Where the end of a helix lies beside a strand, a binder faces a mixed chemical problem: it must cover greasy side chains while finding partners for polar groups that would otherwise bond to water. Such a site, on a glycosyltransferase family 2 protein from Streptococcus agalactiae, was the target of a nanobody. All structures and binding effects described here were computed rather than measured, and may be mistaken.

Target sequence: MSDKFSNKISVIVPLYNVEKYIINCISSLTNQTYQNIEIILIDDGSTDNSGRICKKLAQEDHRIIYLRKENGGVSSARNLGLQYATGSYIGFVDSDDYISKTMYENLLKRLLETNADIAETDFALIDNRFTKKRGKRYRKF

Starting nanobody: QVQLVESGGGLVQPGRSLRLSCAASGYTFSSYNYAWYRQAPGKQRELVASVGTQGGTAYADSVKGRFTISRDNGKNTVYLQMNSLKPEDTAVYYCNVFGSNYWGQGTQVTVSS

Structure prediction before any mutation:
């Protein structure tokens, strides 16, 4: 069990009223070619079907954990997710994003080759639906 | 190997309290998240409470304010303090290494007059 944390990526997904998007987001994470991930869903007090959908998905894939908190904004949700992260690497994914199938495999390979401590969740912003979102993310290690 | 052993269940009257314990062995306890789930007859298992490696907690709406999850890394034990118990809390309670397939055998909690 101790070696299972080597190169594990903790993917933190804050969510609030995203019932229309969350299945696609989570499926892009569960279908990653890099399988050594945990998916930490932080429900920031949703009032739509987001919570029900996430709970069902967590029952279907043990790598998914679902947490609910009272609404406090995206930063409070990310902070709660960090308190549960067990991996050596942290990824943040917006609940309305879709991640390419090989994103984490390629990102981790590059990090190990360059010995860099940088997480870039914005790589998913390359496809047409996400080209309008921009930002650099600095991985907190 | 990883083992989780729950204790502290029983039959209690509505309004009373119980404290469940989950003793963990066979691994580095402090490195993991823990959860309590429960399953009532004829219903699906539901998450009740969880506690993170850094002490963050989260609760189901139905138990918020009445139940408190905690962990003692020195004793390799997770607790669920259950106050103001209601008949609706009747279920088998399971300890789980959160985000894994590692489960305890469960402990029965029955709230009835």
């Amino acid at each position: 069990m101790s070696d299972k944390f080597s190169n594990k990526i903790s993917v933190i997904v804050p969510l609030y009223n995203v019932e229309k998007y969350i299945i696609n987001c989570i499926s892009s994470l569960t279908n990653q070619t890099y399988q050594n991930i945990e998916i930490i869903l932080i429900d920031d007090g949703s009032t739509d079907n987001s919570g029900r959908i996430c709970k069902k998905l967590a029952q279907e894939d043990h790598r998914i954990i679902y947490l609910r908190k009272e609404n406090g904004g995206v930063s409070s949700a990310r902070n709660l997710g960090l308190q549960y992260a067990t991996g050596s690497y942290i990824g943040f994914v917006d609940s309305d994003d879709y991640i390419s199938k090989t994103m984490y495999e390629n990102l981790l390979k590059r990090l190990l080759e360059t010995n860099a401590d940088i997480a870039e969740t914005d790589f998913a912003l390359i496809d047409n639906r996400f080209t309008k979102k921009r930002g650099k993310r600095y991985r907190k290690f | 190997q990883v083992q989780l052993v729950e204790s502290g269940g029983g039959l209690v009257q509505p309004g009373r309290s119980l404290r469940l314990s989950c003793a963990a062995s066979g691994y580095t306890f402090s490195s993991y998240n823990y959860a309590w789930y429960r399953q009532a007859p004829g219903k699906q298992r539901e998450l009740v409470a969880s506690v993170g490696t850094q002490g963050g907690t989260a609760y189901a709406d139905s138990v918020k304010g009445r139940f408190t999850i905690s962990r003692d890394n020195g004793k390799n034990t997770v607790y669920l303090q259950m106050n103001s118990l209601k008949p609706e809390d009747t279920a088998v309670y399971y300890c789980n290494v959160f985000g894994s397939n590692y489960w305890g055998q469960g402990t029965q909690v029955t709230v009835s007059s």

Residues are numbered sequentially along each chain, not by an antibody scheme. The target presented Gln83 and Tyr84 on the helix, Ala85 and Thr86 on the following loop, and Ile65, Leu67 and Arg68 on the strand. All three of the nanobody's CDR loops reached the site, and its framework Asp61 formed a salt bridge with Arg68. Each design was made from the best one so far, called the parent. Edits always refer to the binder.

The first design combined S31D, N33A and A58F. In CDR1, Ser31 had grazed the target's Thr86, and Asn33 had lain against Tyr84 while hydrogen-bonding to its backbone; in CDR2, Ala58 had touched Leu67 and bonded to Tyr84 through its own backbone. Relative to the parent, the edits were predicted to disfavor complex formation strongly. No reliable pose emerged. A lost hydrogen bond or crowding by phenylalanine could have been responsible, but the effects could not be separated.

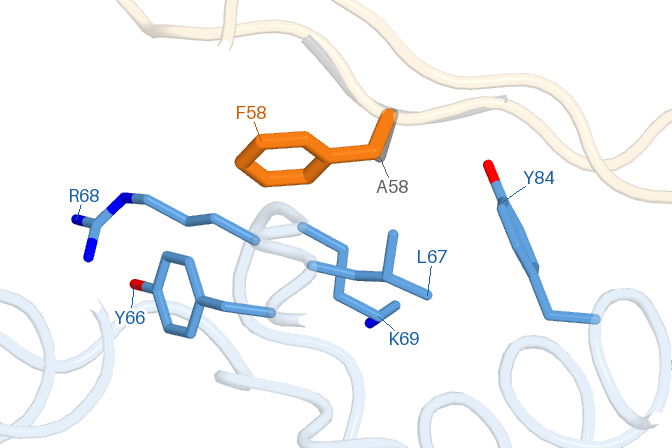
A58F overlaid on the parent's pose near Leu67 and Tyr84, with the old side chain gray, the new one orange and target residues blue. Here and below, any dashes link polar atoms that lie close in one sampled model; the text follows the consensus of the predictions, so the two can differ.

T53S trimmed a CDR2 threonine that had hydrogen-bonded to the backbone of the target's Gln83. The model suggested that affinity stayed about where it was. Serine kept the backbone-to-backbone bond and directed its hydroxyl to Ala85 instead, apparently an even trade. The parent was retained.

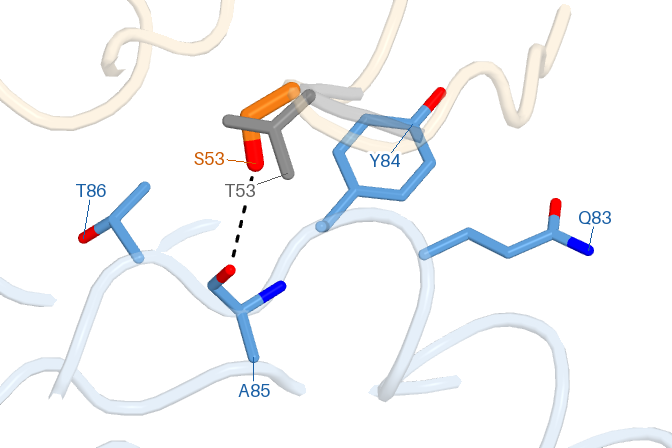
T53S beside the target's Gln83, Tyr84 and Ala85.

G55D, G99N and N101I came together. Gly55 in CDR2 had brushed the target's Gln83; in CDR3, Gly99 had brushed His62 and Ile65, while Asn101 had no lasting contact. Predicted binding fell sharply. Asn99 bonded to the backbone of His62 and Ile64 and leaned on Ile65, but the pose shifted, while Asp55 and Ile101 gained nothing. Replacing two glycines may have strained the loops more than the new bonds repaid.

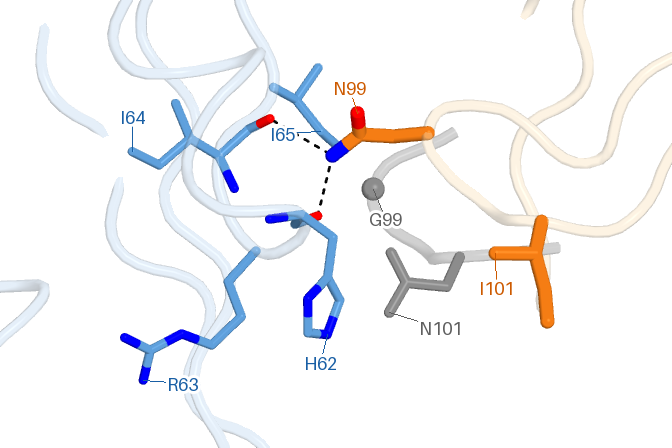
G99N and N101I with the target's His62, Ile64 and Ile65.

N33S shortened the asparagine that had rested on the target's Tyr84 and bonded to its backbone. With this edit, modelled binding appeared greatly diminished, and no dependable pose was found. Serine can also form hydrogen bonds, but its hydroxyl probably could not reproduce the amide's reach and geometry.

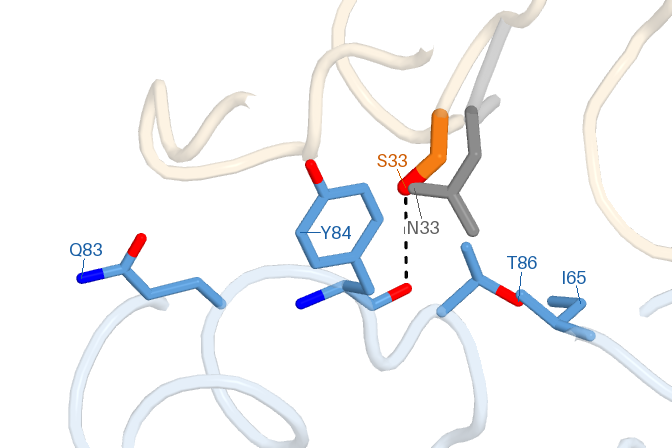
N33S near the target's Gln83 and Tyr84.

The next design carried Q54R, F98L and Y102W. Gln54 in CDR2 had lain against the target's Gln83, with their backbones bonded; in CDR3, Phe98 had covered Ile65, Leu67 and Tyr84, while Tyr102 made no steady contact. The computed verdict was stabilizing for binding. Arg54 kept the old contacts and added hydrogen bonds to the backbone of Leu82 and Ala85, Leu98 gave up Leu67, and Trp102 stayed clear of the target. Arginine suits the free carbonyls at a helix end, a plausible source of the gain, although it was not tested alone. This design became the parent.

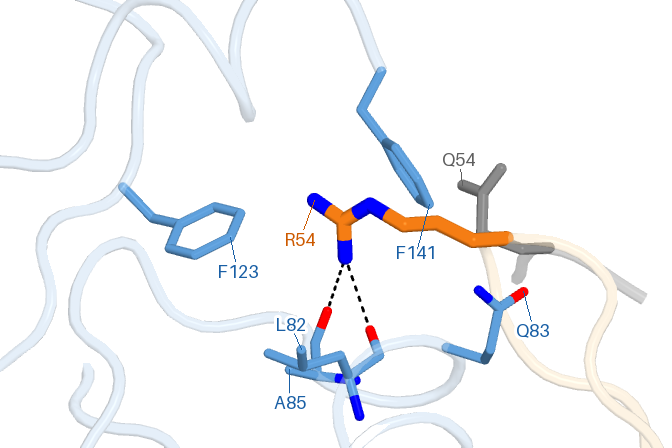
Q54R among the target's Leu82, Gln83, Ala85 and Phe123.

G56N added a side chain to the CDR2 glycine whose backbone had bonded to the target's Gln83 and Tyr84. The predicted complex was far looser than the parent's, with no trustworthy pose. So close a backbone approach may have left no room for a side chain.

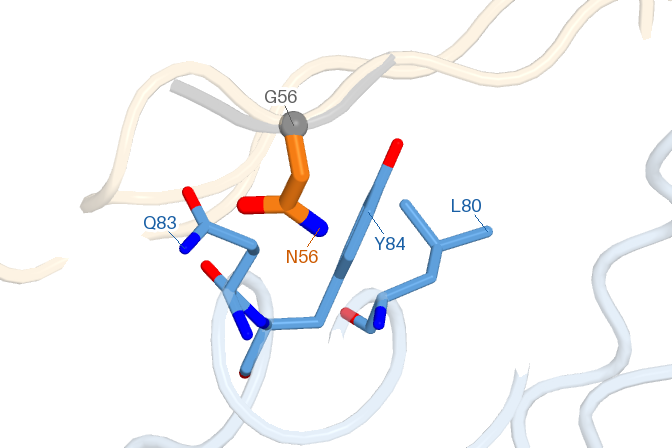
G56N overlaid on the parent's pose near Leu80, Gln83 and Tyr84.

L98P replaced the leucine lying against the target's Ile65 and Tyr84. In the prediction, it disfavored complex formation relative to the parent. Proline touched only Ile65, so the cost probably came from uncovering Tyr84, perhaps along with a more constrained backbone.

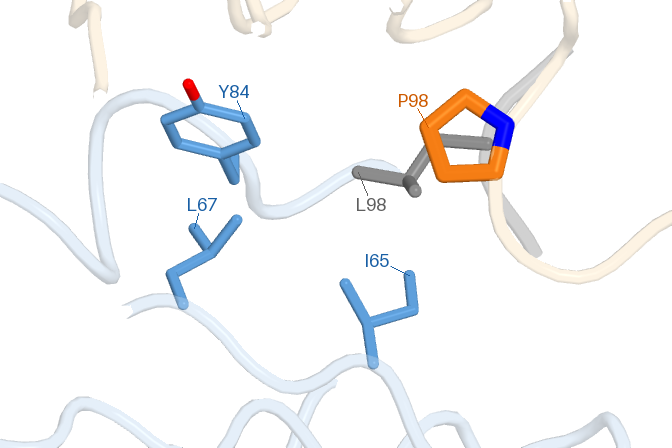
L98P facing the target's Ile65, Leu67 and Tyr84.

N33A, R54Y and G56T altered the binder's Asn33, which bonded to Tyr84, its Arg54, which bonded to Leu82, Gln83 and Ala85, and its Gly56, which bonded to Gln83 and Tyr84. The model put affinity much lower than before and could not place the binder with confidence. Disturbing several helix-end contacts at once probably explained this, but no single edit could be blamed.

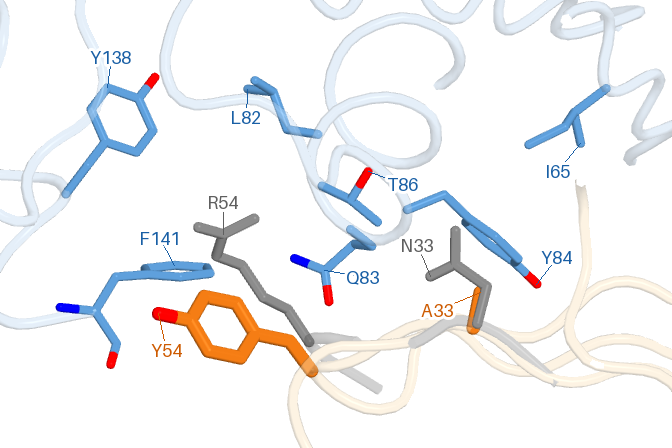
R54Y and N33A overlaid on the parent's pose near Leu82, Gln83 and Tyr84.

G56R put a long, charged side chain on the glycine bonded to the target's Gln83 and Tyr84. Predicted binding dropped steeply, and the pose was again uncertain. Arginine's flexibility did not help, which pointed to a shortage of space or a backbone shape peculiar to glycine.

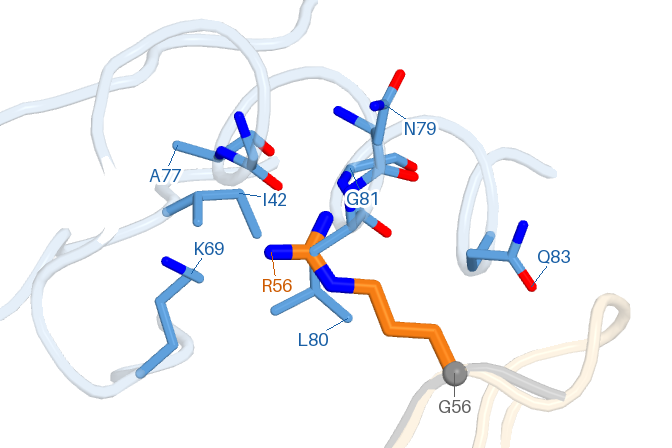
G56R overlaid on the parent's pose near Asn79, Leu80 and Gln83.

L98F restored the original ring in place of the leucine touching the target's Ile65 and Tyr84. Modelled binding appeared essentially unaffected, and leucine stayed. Phenylalanine regained Leu67, a contact that seemed dispensable. The result also implied that the earlier gain had come from Q54R or Y102W rather than F98L.

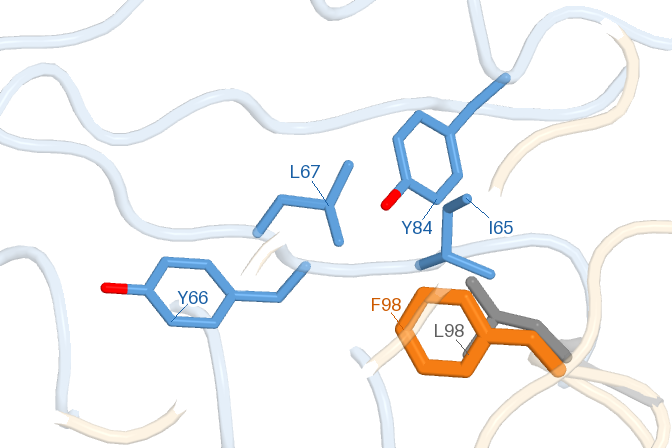
L98F against the target's Ile65, Leu67 and Tyr84.

V51I enlarged a CDR2 valine that had only skimmed the target's Tyr84. The edit was computed to be roughly neutral for binding and was not kept. Isoleucine made the same glancing contact, so its extra carbon presumably buried little target surface.

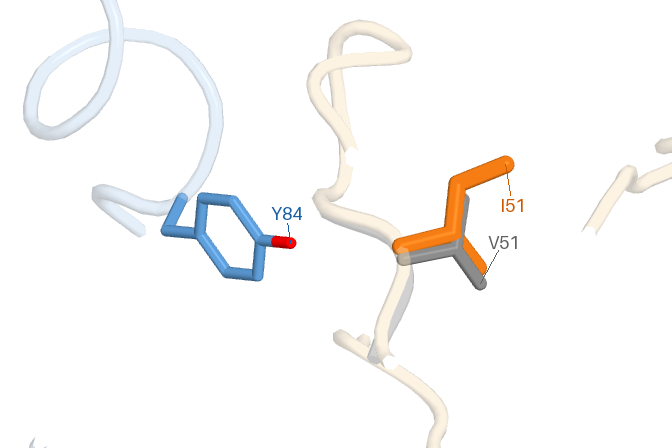
V51I near the target's Tyr84.

T53I exchanged the threonine bonded to the backbone of the target's Gln83 for a nonpolar residue, also branched at the beta carbon. The complex was predicted to be tighter than the parent's. Isoleucine lost the side-chain hydrogen bond, kept the backbone one and settled against Thr86. Since serine had changed little, nonpolar contact seemed worth more here than a hydroxyl. This design became the parent, and in it the binder's Arg54 also touched Phe123 and formed a salt bridge with Asp122.

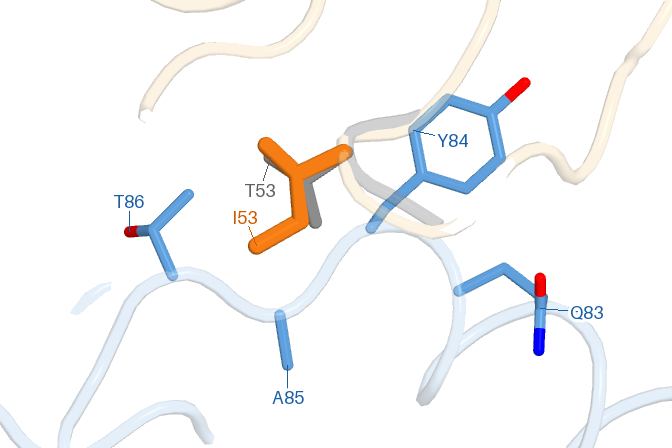
T53I beside the target's Gln83, Ala85 and Thr86.

S31R lengthened the serine that had grazed the target's Thr86. Relative to the parent, it seemed to leave predicted complex formation unaffected, and it was set aside. Arginine reached Phe5, but such a peripheral contact may only just have paid for ordering a flexible side chain.

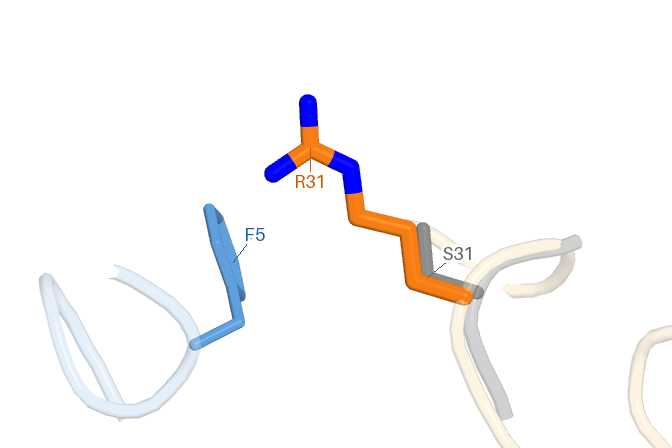
S31R with the target's Phe5.

Y32N, I53L and R54S followed. The binder's Tyr32 by then had no steady contact, Ile53 lay on the target's Thr86, and Arg54 linked the helix end to Asp122 and Phe123. The model suggested far lower affinity and gave no credible pose. Serine could hardly have spanned arginine's network, though the other edits may also have contributed.

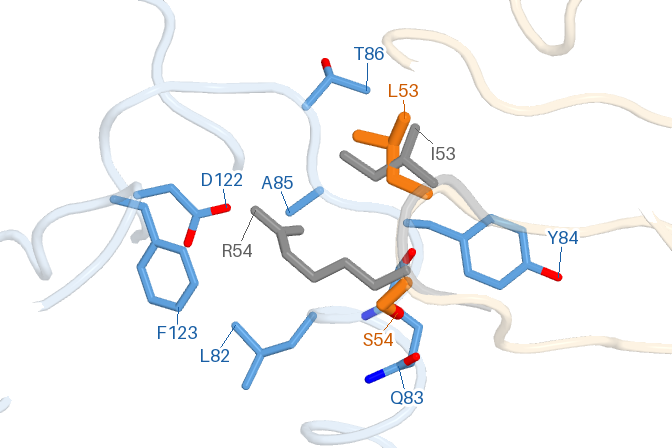
R54S and I53L overlaid on the parent's pose near Gln83, Thr86, Asp122 and Phe123.

N33T placed a branched alcohol where asparagine had met the ring and backbone of the target's Tyr84. Computed binding declined severely, leaving no settled pose. Threonine fared like serine despite its extra methyl group, suggesting that the amide itself mattered.

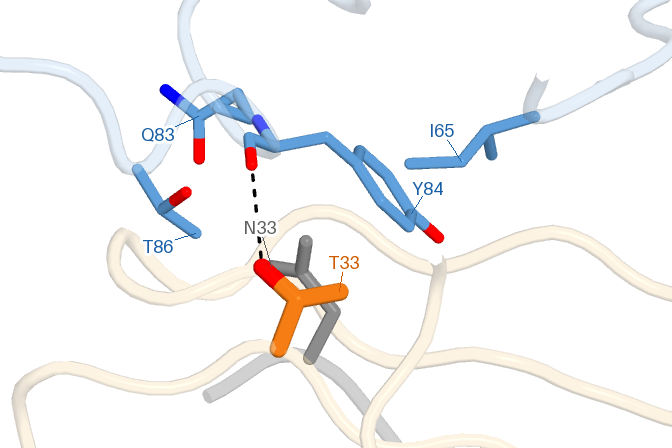
N33T near the target's Ile65 and Tyr84.

G56L introduced a hydrophobic side chain at the glycine bonded to the target's Gln83 and Tyr84. In its presence, predicted binding was much weaker. Leucine touched Leu80 and Gln83 and kept the bond to Tyr84, while the binder's Ser100 and Asn101 picked up His62. However, Ile53 and Arg54 lost their backbone bonds to Gln83, and the salt bridge to Asp122 broke. The added bulk had apparently levered CDR2 away from the helix.

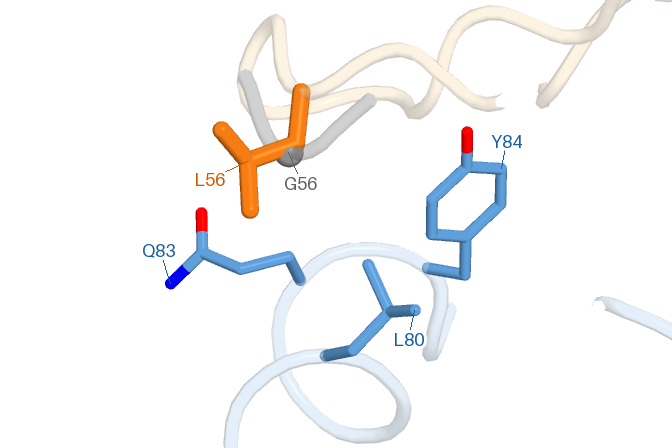
G56L against the target's Leu80, Gln83 and Tyr84.

N33D, G55W and Y59L changed the asparagine bonded to the target's Tyr84, along with CDR2 residues that had lightly touched Gln83 and Arg68, respectively. The computed verdict was strongly destabilizing, and no pose was reliable. Aspartate has asparagine's shape but lacks its side-chain hydrogen-bond donor, one possible cause alongside the bulk of tryptophan.

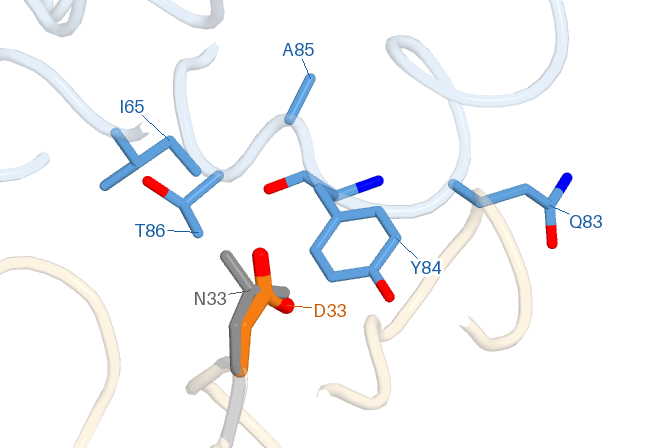
N33D overlaid on the parent's pose near Gln83, Tyr84 and Ala85.

The best design overall carried T53I, Q54R, F98L and Y102W. It was predicted to bind better than the starting nanobody, with a confidently modelled interface.

Final nanobody: QVQLVESGGGLVQPGRSLRLSCAASGYTFSSYNYAWYRQAPGKQRELVASVGIRGGTAYADSVKGRFTISRDNGKNTVYLQMNSLKPEDTAVYYCNVLGSNWWGQGTQVTVSS

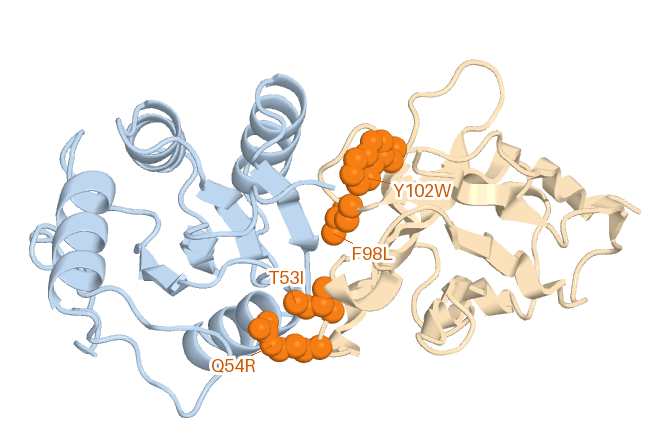
The whole final complex, with the target pale blue, the binder pale orange and side chains changed from the start as orange spheres.

The predictions favored a binder that held the helix end around the target's Gln83 and Tyr84 closely. That meant asparagine at binder position 33, glycine at 56, and an undisturbed CDR2 backbone, with Ser50 and Ala58 also bonding to Tyr84. Isoleucine was preferred at 53, against Thr86. Arginine at 54 reached both the helix-end backbone and Asp122, though its benefit was never isolated, and either leucine or phenylalanine at 98 covered Ile65 and Tyr84. The framework's Asp61 and Lys64 paired with the target's Arg68 and Glu70, but were not varied. S31R and V51I offered no clear gain. The changes to avoid were those that added a side chain at 56, gave up the amide at 33 or put proline at 98; new contacts did not make up for a loosened hold on the helix.